The target was an NHLP leader peptide family natural product from Gammaproteobacteria, possibly a single domain of it.

Target sequence: MPLHENWQKMSSELHRVIAQAWLEPDFAEKLKKDPKTTITEFTNGDVFFAEGERVEVDATTFSWRIVQAQDNPLEAVTVIPVPPKPADVTTEELKQWAEEDNGEFSRRFKASCC

Starting nanobody, numbered sequentially along the chain: QVQLQESGGGLVQAGGSLRLSCAASERNFSTYGMGWFRQGPGKEREFAAAISSILGSTYYADSVKGRFTISRDNDKNTVYLQMNSLKPDDTAVYYCAAARYPKGSTLRPPELYNYWGQGTQVTVSS

Here is the predicted structure of the unmutated complex.
Amino acid sequence: MPLHENWQKMSSELHRVIAQAWLEPDFAEKLKKDPKTTITEFTNGDVFFAEGERVEVDATTFSWRIVQAQDNPLEAVTVIPVPPKPADVTTEELKQWAEEDNGEFSRRFKASCC
Amino acid sequence: QVQLQESGGGLVQAGGSLRLSCAASERNFSTYGMGWFRQGPGKEREFAAAISSILGSTYYADSVKGRFTISRDNDKNTVYLQMNSLKPDDTAVYYCAAARYPKGSTLRPPELYNYWGQGTQVTVSS
């Protein structure tokens, strides 16, 4: 139960981050520049990263992944998926998901955040 | 930093109405959830009402539900508390509070709020 609850909470928070990035261009720019700080602040610390952890945003995928750093094969990079906004999503849907993920995000999108 | 200034308090007879205002000195006002808390004589500070940043969802303590209405005007960087059917038990100092990017919780815990106003006194006489 705790591992599944923590996974669900983390996935739900990352869905909120994606929705906020689709809703607000200034937030999306902050997220690209400094994903660790931006995610930690937006989630009030419910999602956080190790001090030395490298985190990058990728707009070409729906999959969370961990990859080897290109400049250091012994170092891992956590890649957060932030795909392009779908054309059929309304502003009201984005506001709802950014404020609190109600499960509709997962049902509508095959985003693999965890 | 966000500076909050409450106004609109005063003395009113039971059954009367008051409207509190809280002006914020922040251009990013729309990113903040806003709350009203109150502290009566000899009592702990308690939640009264809140309004979320993104959806504008409203939340109320049971003791004020149906009598108080929270609203916001993002163009004026102001949140309001309309208080109707006032009772002597509503006598308190009312504080405005702000939290950046609040989650879709009810916004009730005071520890969610990073910025607080100085308070305005509301006194309801019998």

Every structure and binding outcome here came from prediction, and nothing was measured.

## Candidate 1: L55I and Y101F

We began with two binder changes, L55I in CDR2 and Y101F in CDR3. L55 lay against the target's K95, Q96 and E99, while Y101 touched target F42 and made a backbone hydrogen bond with N44. With both in place, predicted affinity worsened. No reliable pose emerged, so neither change could be singled out.

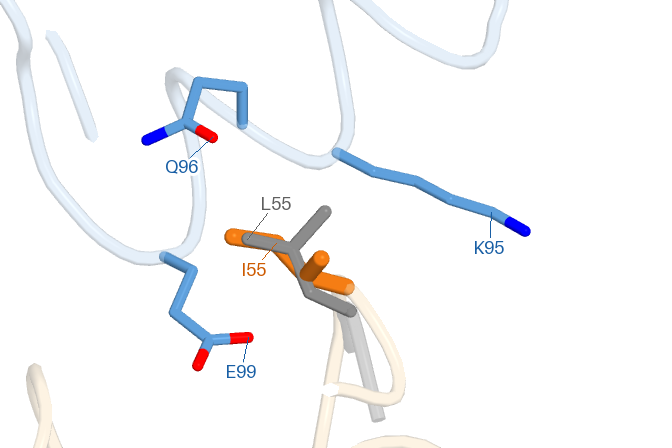
L55I beside target K95, Q96 and E99, with the old side chain gray, the new one orange and target residues blue. Here and below, any dashes link polar atoms that lie close in one sampled model; some don't hold up in repeat predictions, and the text doesn't count them.

## Candidate 2: R100K and G104L

Next came R100K and G104L, both in CDR3. R100 sat near the target's similarly charged K30, and G104 only grazed target E99 and E100. The thing to know about this pair is that it left the predicted interaction about the same. K100 formed a salt bridge with target E41, L104 reached E99 and E100, and binder S53 gained a backbone hydrogen bond with E99. The extra contacts brought no net benefit, and we kept the starting design.

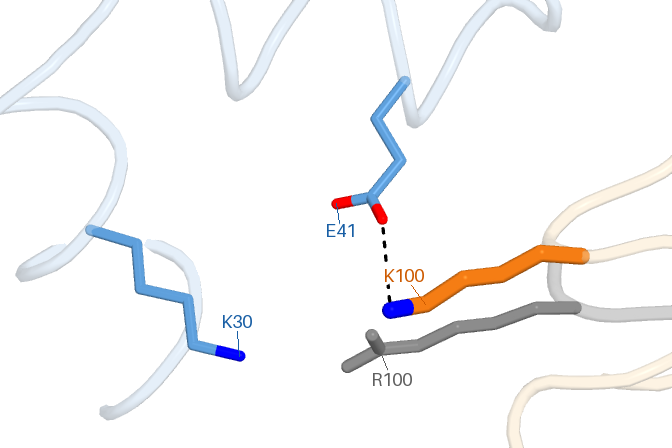
R100K with target K30 and E41.

## Candidate 3: I54L

In CDR2, I54 rested against the target's K95, A98 and E99, with a backbone hydrogen bond to E99. Here's the takeaway for I54L: predicted binding improved. Leucine kept those contacts and added target L23. It branches farther from the backbone than isoleucine, which probably helped it reach that hydrophobic neighbor. This became the current lead.

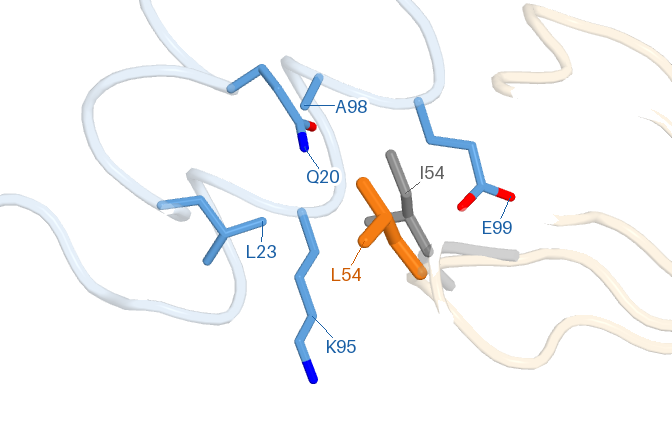
I54L among target Q20, L23, K95, A98 and E99.

## Candidate 4: L55R and P102A

Binder L55 still lay along target K95, Q96 and E99, and P102 in CDR3 brushed target R16 and E99. Modeling suggested that, upon L55R and P102A, the binder lost a great deal of affinity. Its placement became uncertain. Arginine may have disturbed the leucine's fit, or alanine may have loosened a loop stiffened by proline.

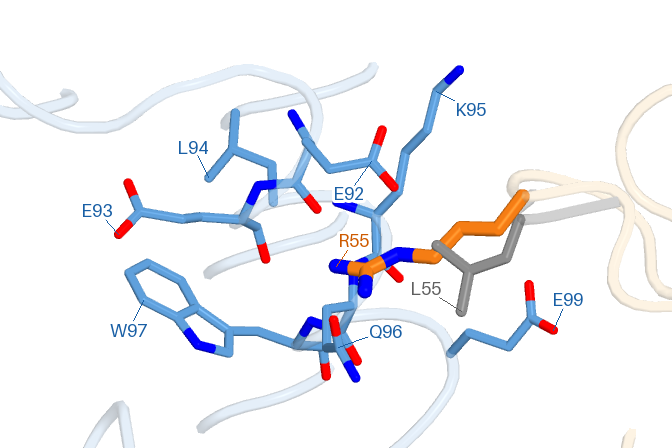
L55R, overlaid on the earlier pose, beside target residues E92 through W97 and E99.

## Candidate 5: K103E

K103 in CDR3 touched the target's E13 and R16 and formed salt bridges with E13 and D46. So here's the deal with the K103E variant: it was predicted to bind far worse. No dependable pose remained. Reversing the charge between those acidic residues likely turned attraction into repulsion.

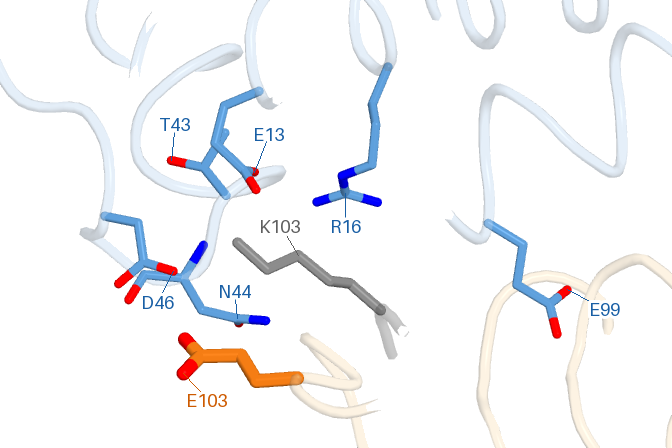
K103E, overlaid on the earlier pose, with target E13, R16, T43, N44, D46 and E99.

## Candidate 6: Y101M

In the current lead, Y101 nestled against the target's F27 and F42. As a result of Y101M, computed affinity decreased sharply. The binder no longer docked convincingly. Methionine is hydrophobic, but its flexible chain probably could not stand in for a flat ring against the phenylalanines.

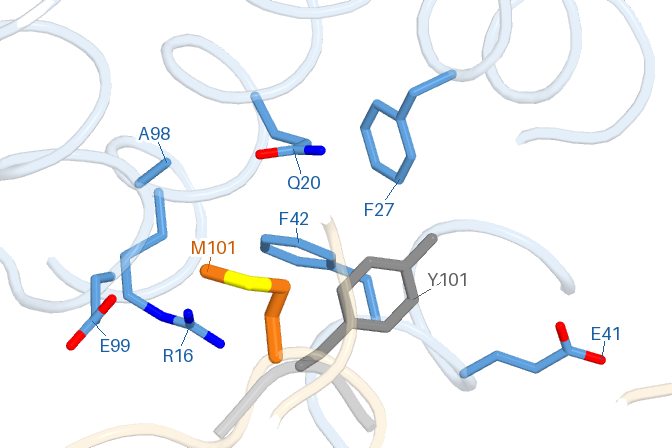
Y101M with target R16, Q20, F27, E41, F42, A98 and E99.

## Candidate 7: L55I and Y101F with L54

We then revisited L55I and Y101F, now on the lead carrying L54. L55 contacted target K95, Q96 and E99, and Y101 contacted target F27 and F42. Predicted affinity for the target worsened, this time by a wide margin. Again there was no trustworthy pose, so leucine at 54 had not made the pair tolerable.

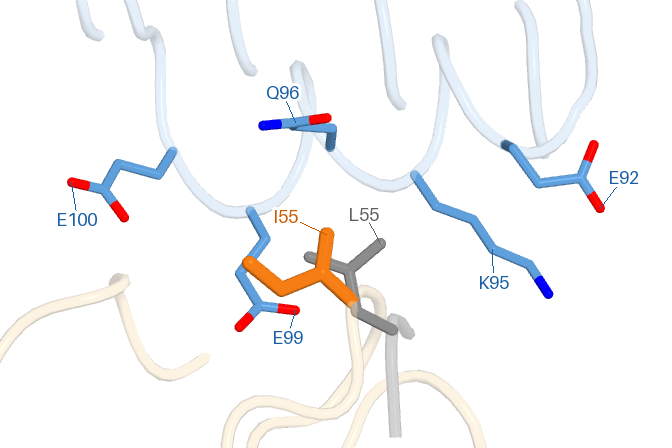
L55I near target E92, K95, Q96, E99 and E100.

## Candidate 8: Y101F

Y101F alone removed just the hydroxyl from the ring lying against target F27 and F42. The thing to know here is that the modeled interaction weakened. F101 retained both neighbors and made a backbone hydrogen bond with target N44, so the contacts did not explain the loss. The milder drop than in the previous candidate suggested that L55I had done harm of its own, perhaps through branching close to the backbone.

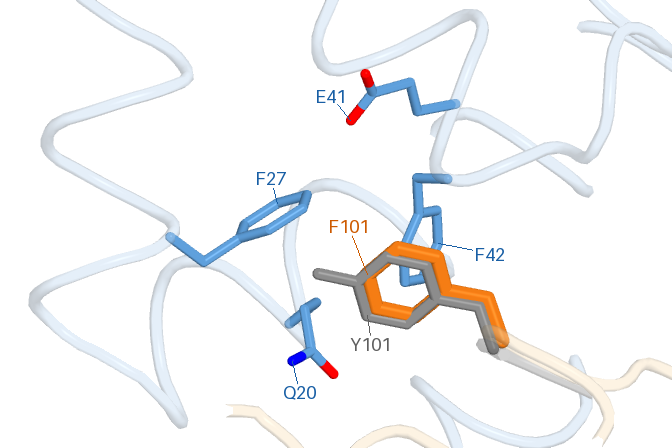
Y101F with target Q20, F27, E41 and F42.

## Candidate 9: R100F

In the current lead, binder R100 was still near target K30 but also formed a salt bridge with E41. The takeaway for R100F was that predicted binding deteriorated. Phenylalanine touched E41 but could not pair with its charge. Since lysine had been tolerated alongside G104L, the positive charge probably gave more at E41 than it cost near K30.

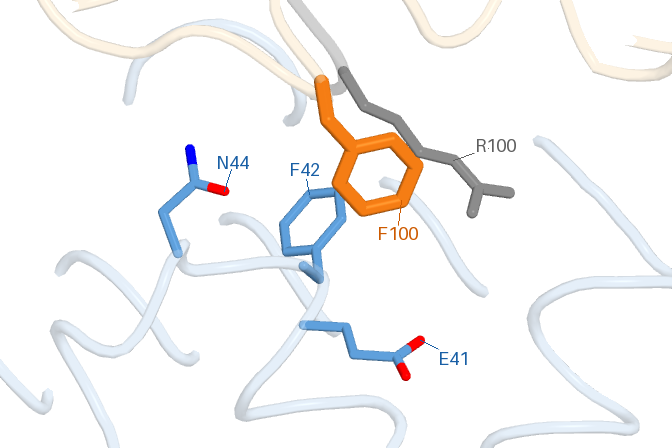
R100F beside target E41, F42 and N44.

## Candidate 10: Y101E

Y101E put an acid in place of the ring that met target F27 and F42. Modeling suggested that the binder lost much of its affinity. No clear pose was found. A carboxylate likely suited this hydrophobic patch poorly, especially with the target's E41 nearby.

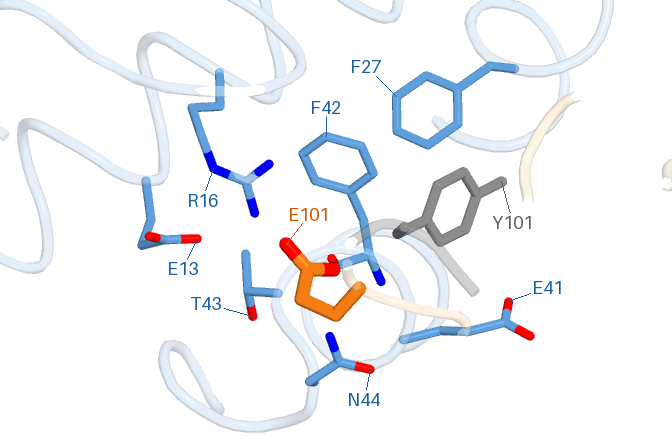
Y101E, overlaid on the earlier pose, with target E13, R16, F27 and E41 through N44.

## Candidate 11: N28D

Over in CDR1, N28 had no lasting contact with the target. So here's the deal with N28D: it was predicted to bind about the same. Aspartate also stayed clear of the target, which probably explained why the added charge mattered so little. We did not carry it forward.

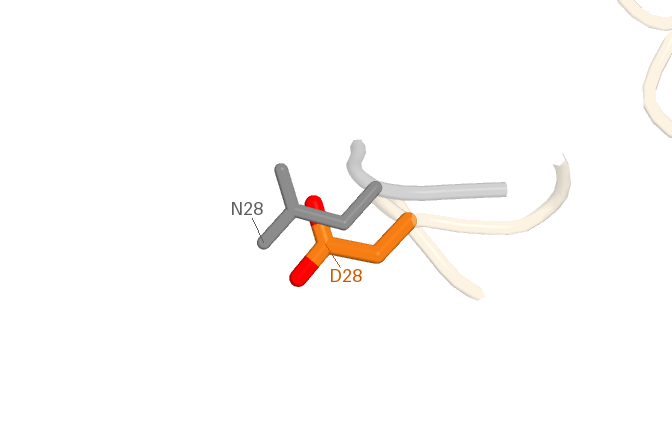
N28D, with no target residue close enough to be drawn.

## Candidate 12: P102D

Binder P102 made only glancing contact with target R16 and E99. As a result of P102D, expected affinity fell steeply. The complex had no settled arrangement. Aspartate may have been repelled by E99, though both variants lacking this proline fared badly, hinting at a role in shaping the loop.

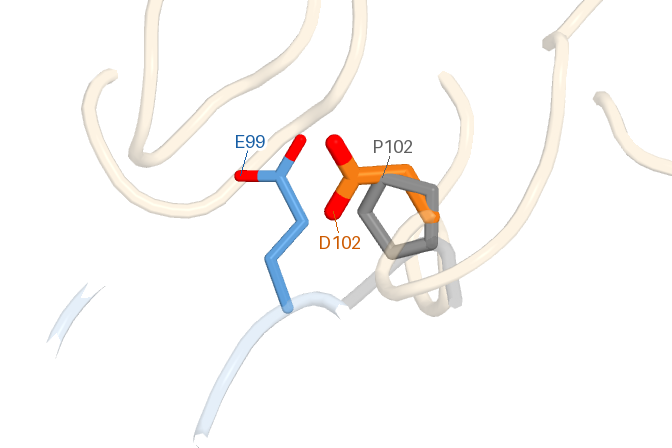
P102D, overlaid on the earlier pose, near target E99.

## Candidate 13: L54Y and L55F

L54Y and L55F made both CDR2 leucines aromatic. Between them, the leucines had covered target L23, K95, Q96, A98 and E99. Predicted affinity for the target dropped heavily. The binder could not be placed with confidence. The rings may have been too bulky against the target's helices, but either or both could have been responsible.

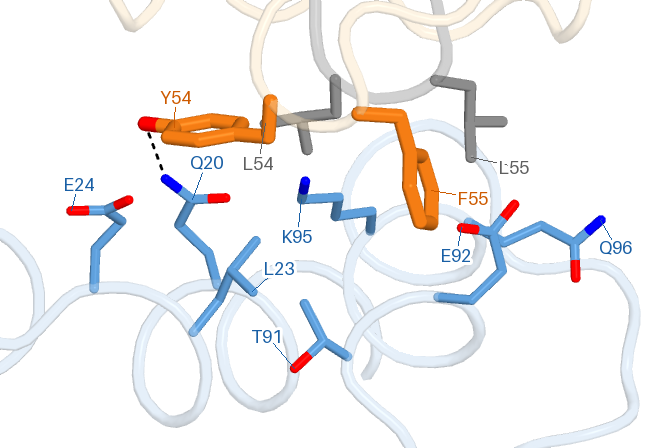
L54Y and L55F with target Q20, L23, E24, T91, E92, K95 and Q96.

## Candidate 14: G104R

In the current lead, G104 shared a backbone-to-backbone hydrogen bond with target E99. The thing to know about G104R is that it strengthened the predicted interaction. Arginine preserved that bond and laid its side chain against E99. No salt bridge appeared, but a long, positive side chain plausibly suited this acidic stretch. This became the current lead.

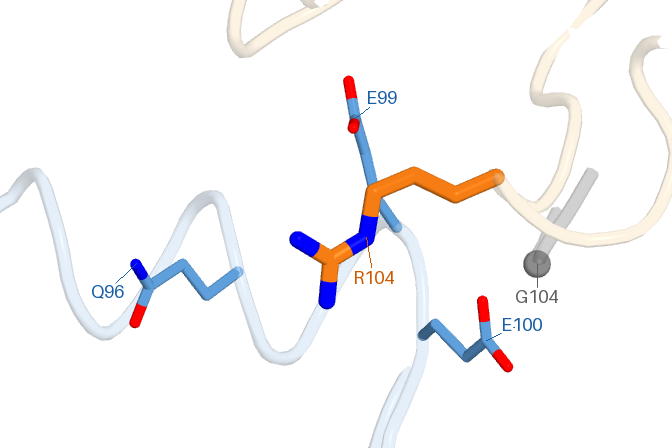
G104R beside target Q96, E99 and E100.

## Candidate 15: L54N

Binder L54 now touched target K95 and E99, keeping its backbone hydrogen bond with E99. Here's the takeaway for L54N: predicted binding deteriorated badly. Asparagine had the same partners, so the contacts alone could not account for it. A polar amide may have been a poor substitute for leucine along the hydrocarbon portions of those side chains.

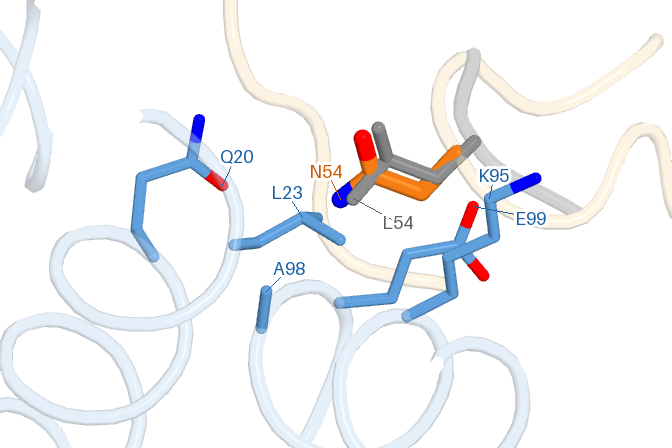
L54N among target Q20, L23, K95, A98 and E99.

## Candidate 16: R104N

Binder R104 leaned on target E99 and bonded to its backbone. Modeling suggested that, upon R104N, the binder lost affinity. N104 held no consistent contact, and neighboring S105 lost a backbone hydrogen bond with target E100. Binder S53 gained hydrogen bonds with E99, but these did not compensate. Arginine's reach and charge had probably helped seat the loop.

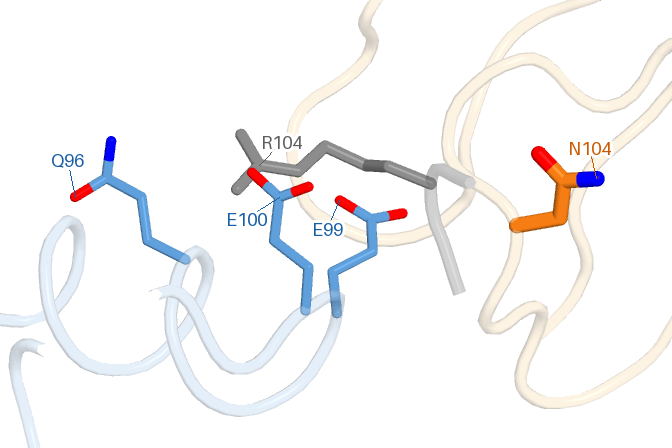
R104N with target Q96, E99 and E100.

## Candidate 17: S53H and T106R

S53H replaced a CDR2 serine that only skimmed target E99, and T106R replaced a CDR3 threonine with no persistent target contact. So here's the deal with this variant: it was predicted to bind better. H53 settled against E99 and made a backbone hydrogen bond with it. R106 formed a salt bridge with target D46, binder K103 lost its own bridge to D46, and R104 gained one with E99. Fuller engagement of the acidic surface likely helped, although neither change was tested alone. We kept both.

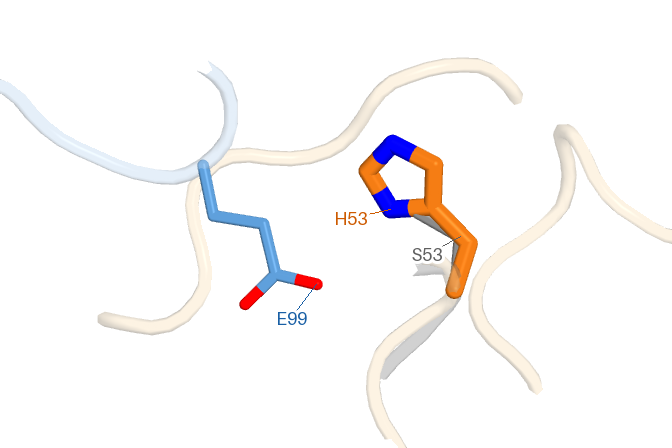
S53H beside target E99.

## What this target wanted

That last candidate was the best overall, carrying S53H, I54L, G104R and T106R. It had a confidently modeled interface and was predicted to bind far better than the starting design.

Final sequence: QVQLQESGGGLVQAGGSLRLSCAASERNFSTYGMGWFRQGPGKEREFAAAISHLLGSTYYADSVKGRFTISRDNDKNTVYLQMNSLKPDDTAVYYCAAARYPKRSRLRPPELYNYWGQGTQVTVSS

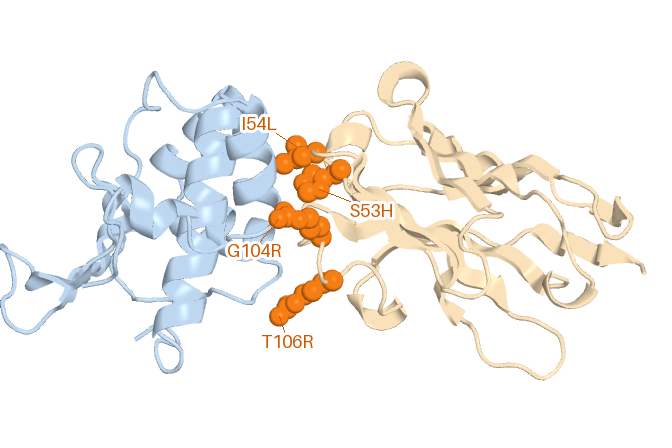
The final complex, with the target pale blue, the binder pale orange and side chains differing from the start as orange spheres.

The predictions favored a binder built around the target's E99, which CDR2 residues 52 through 55 and CDR3 residue 104 all engaged. Binder S52 supplied a hydrogen bond, H53 lay alongside, and leucines at 54 and 55 covered the helix bearing target K95 and Q96, with L54 also reaching L23. At binder position 101 they favored tyrosine, finally seated against target Q20 and F42, over even phenylalanine.

Elsewhere in CDR3, they favored positive side chains facing target acids: K103 at E13, R104 at E99 and R106 at D46, with S105 hydrogen bonding to E100. Arginine at binder position 100 and proline at 102 also appeared worth keeping.

They disfavored acids at binder positions 101 through 103, loss of the ring at 101, and short polar asparagine at 54 or 104. Every variant replacing L55 also fared worse, though always with a second change. Throughout, adding or preserving contacts did not guarantee better predicted binding.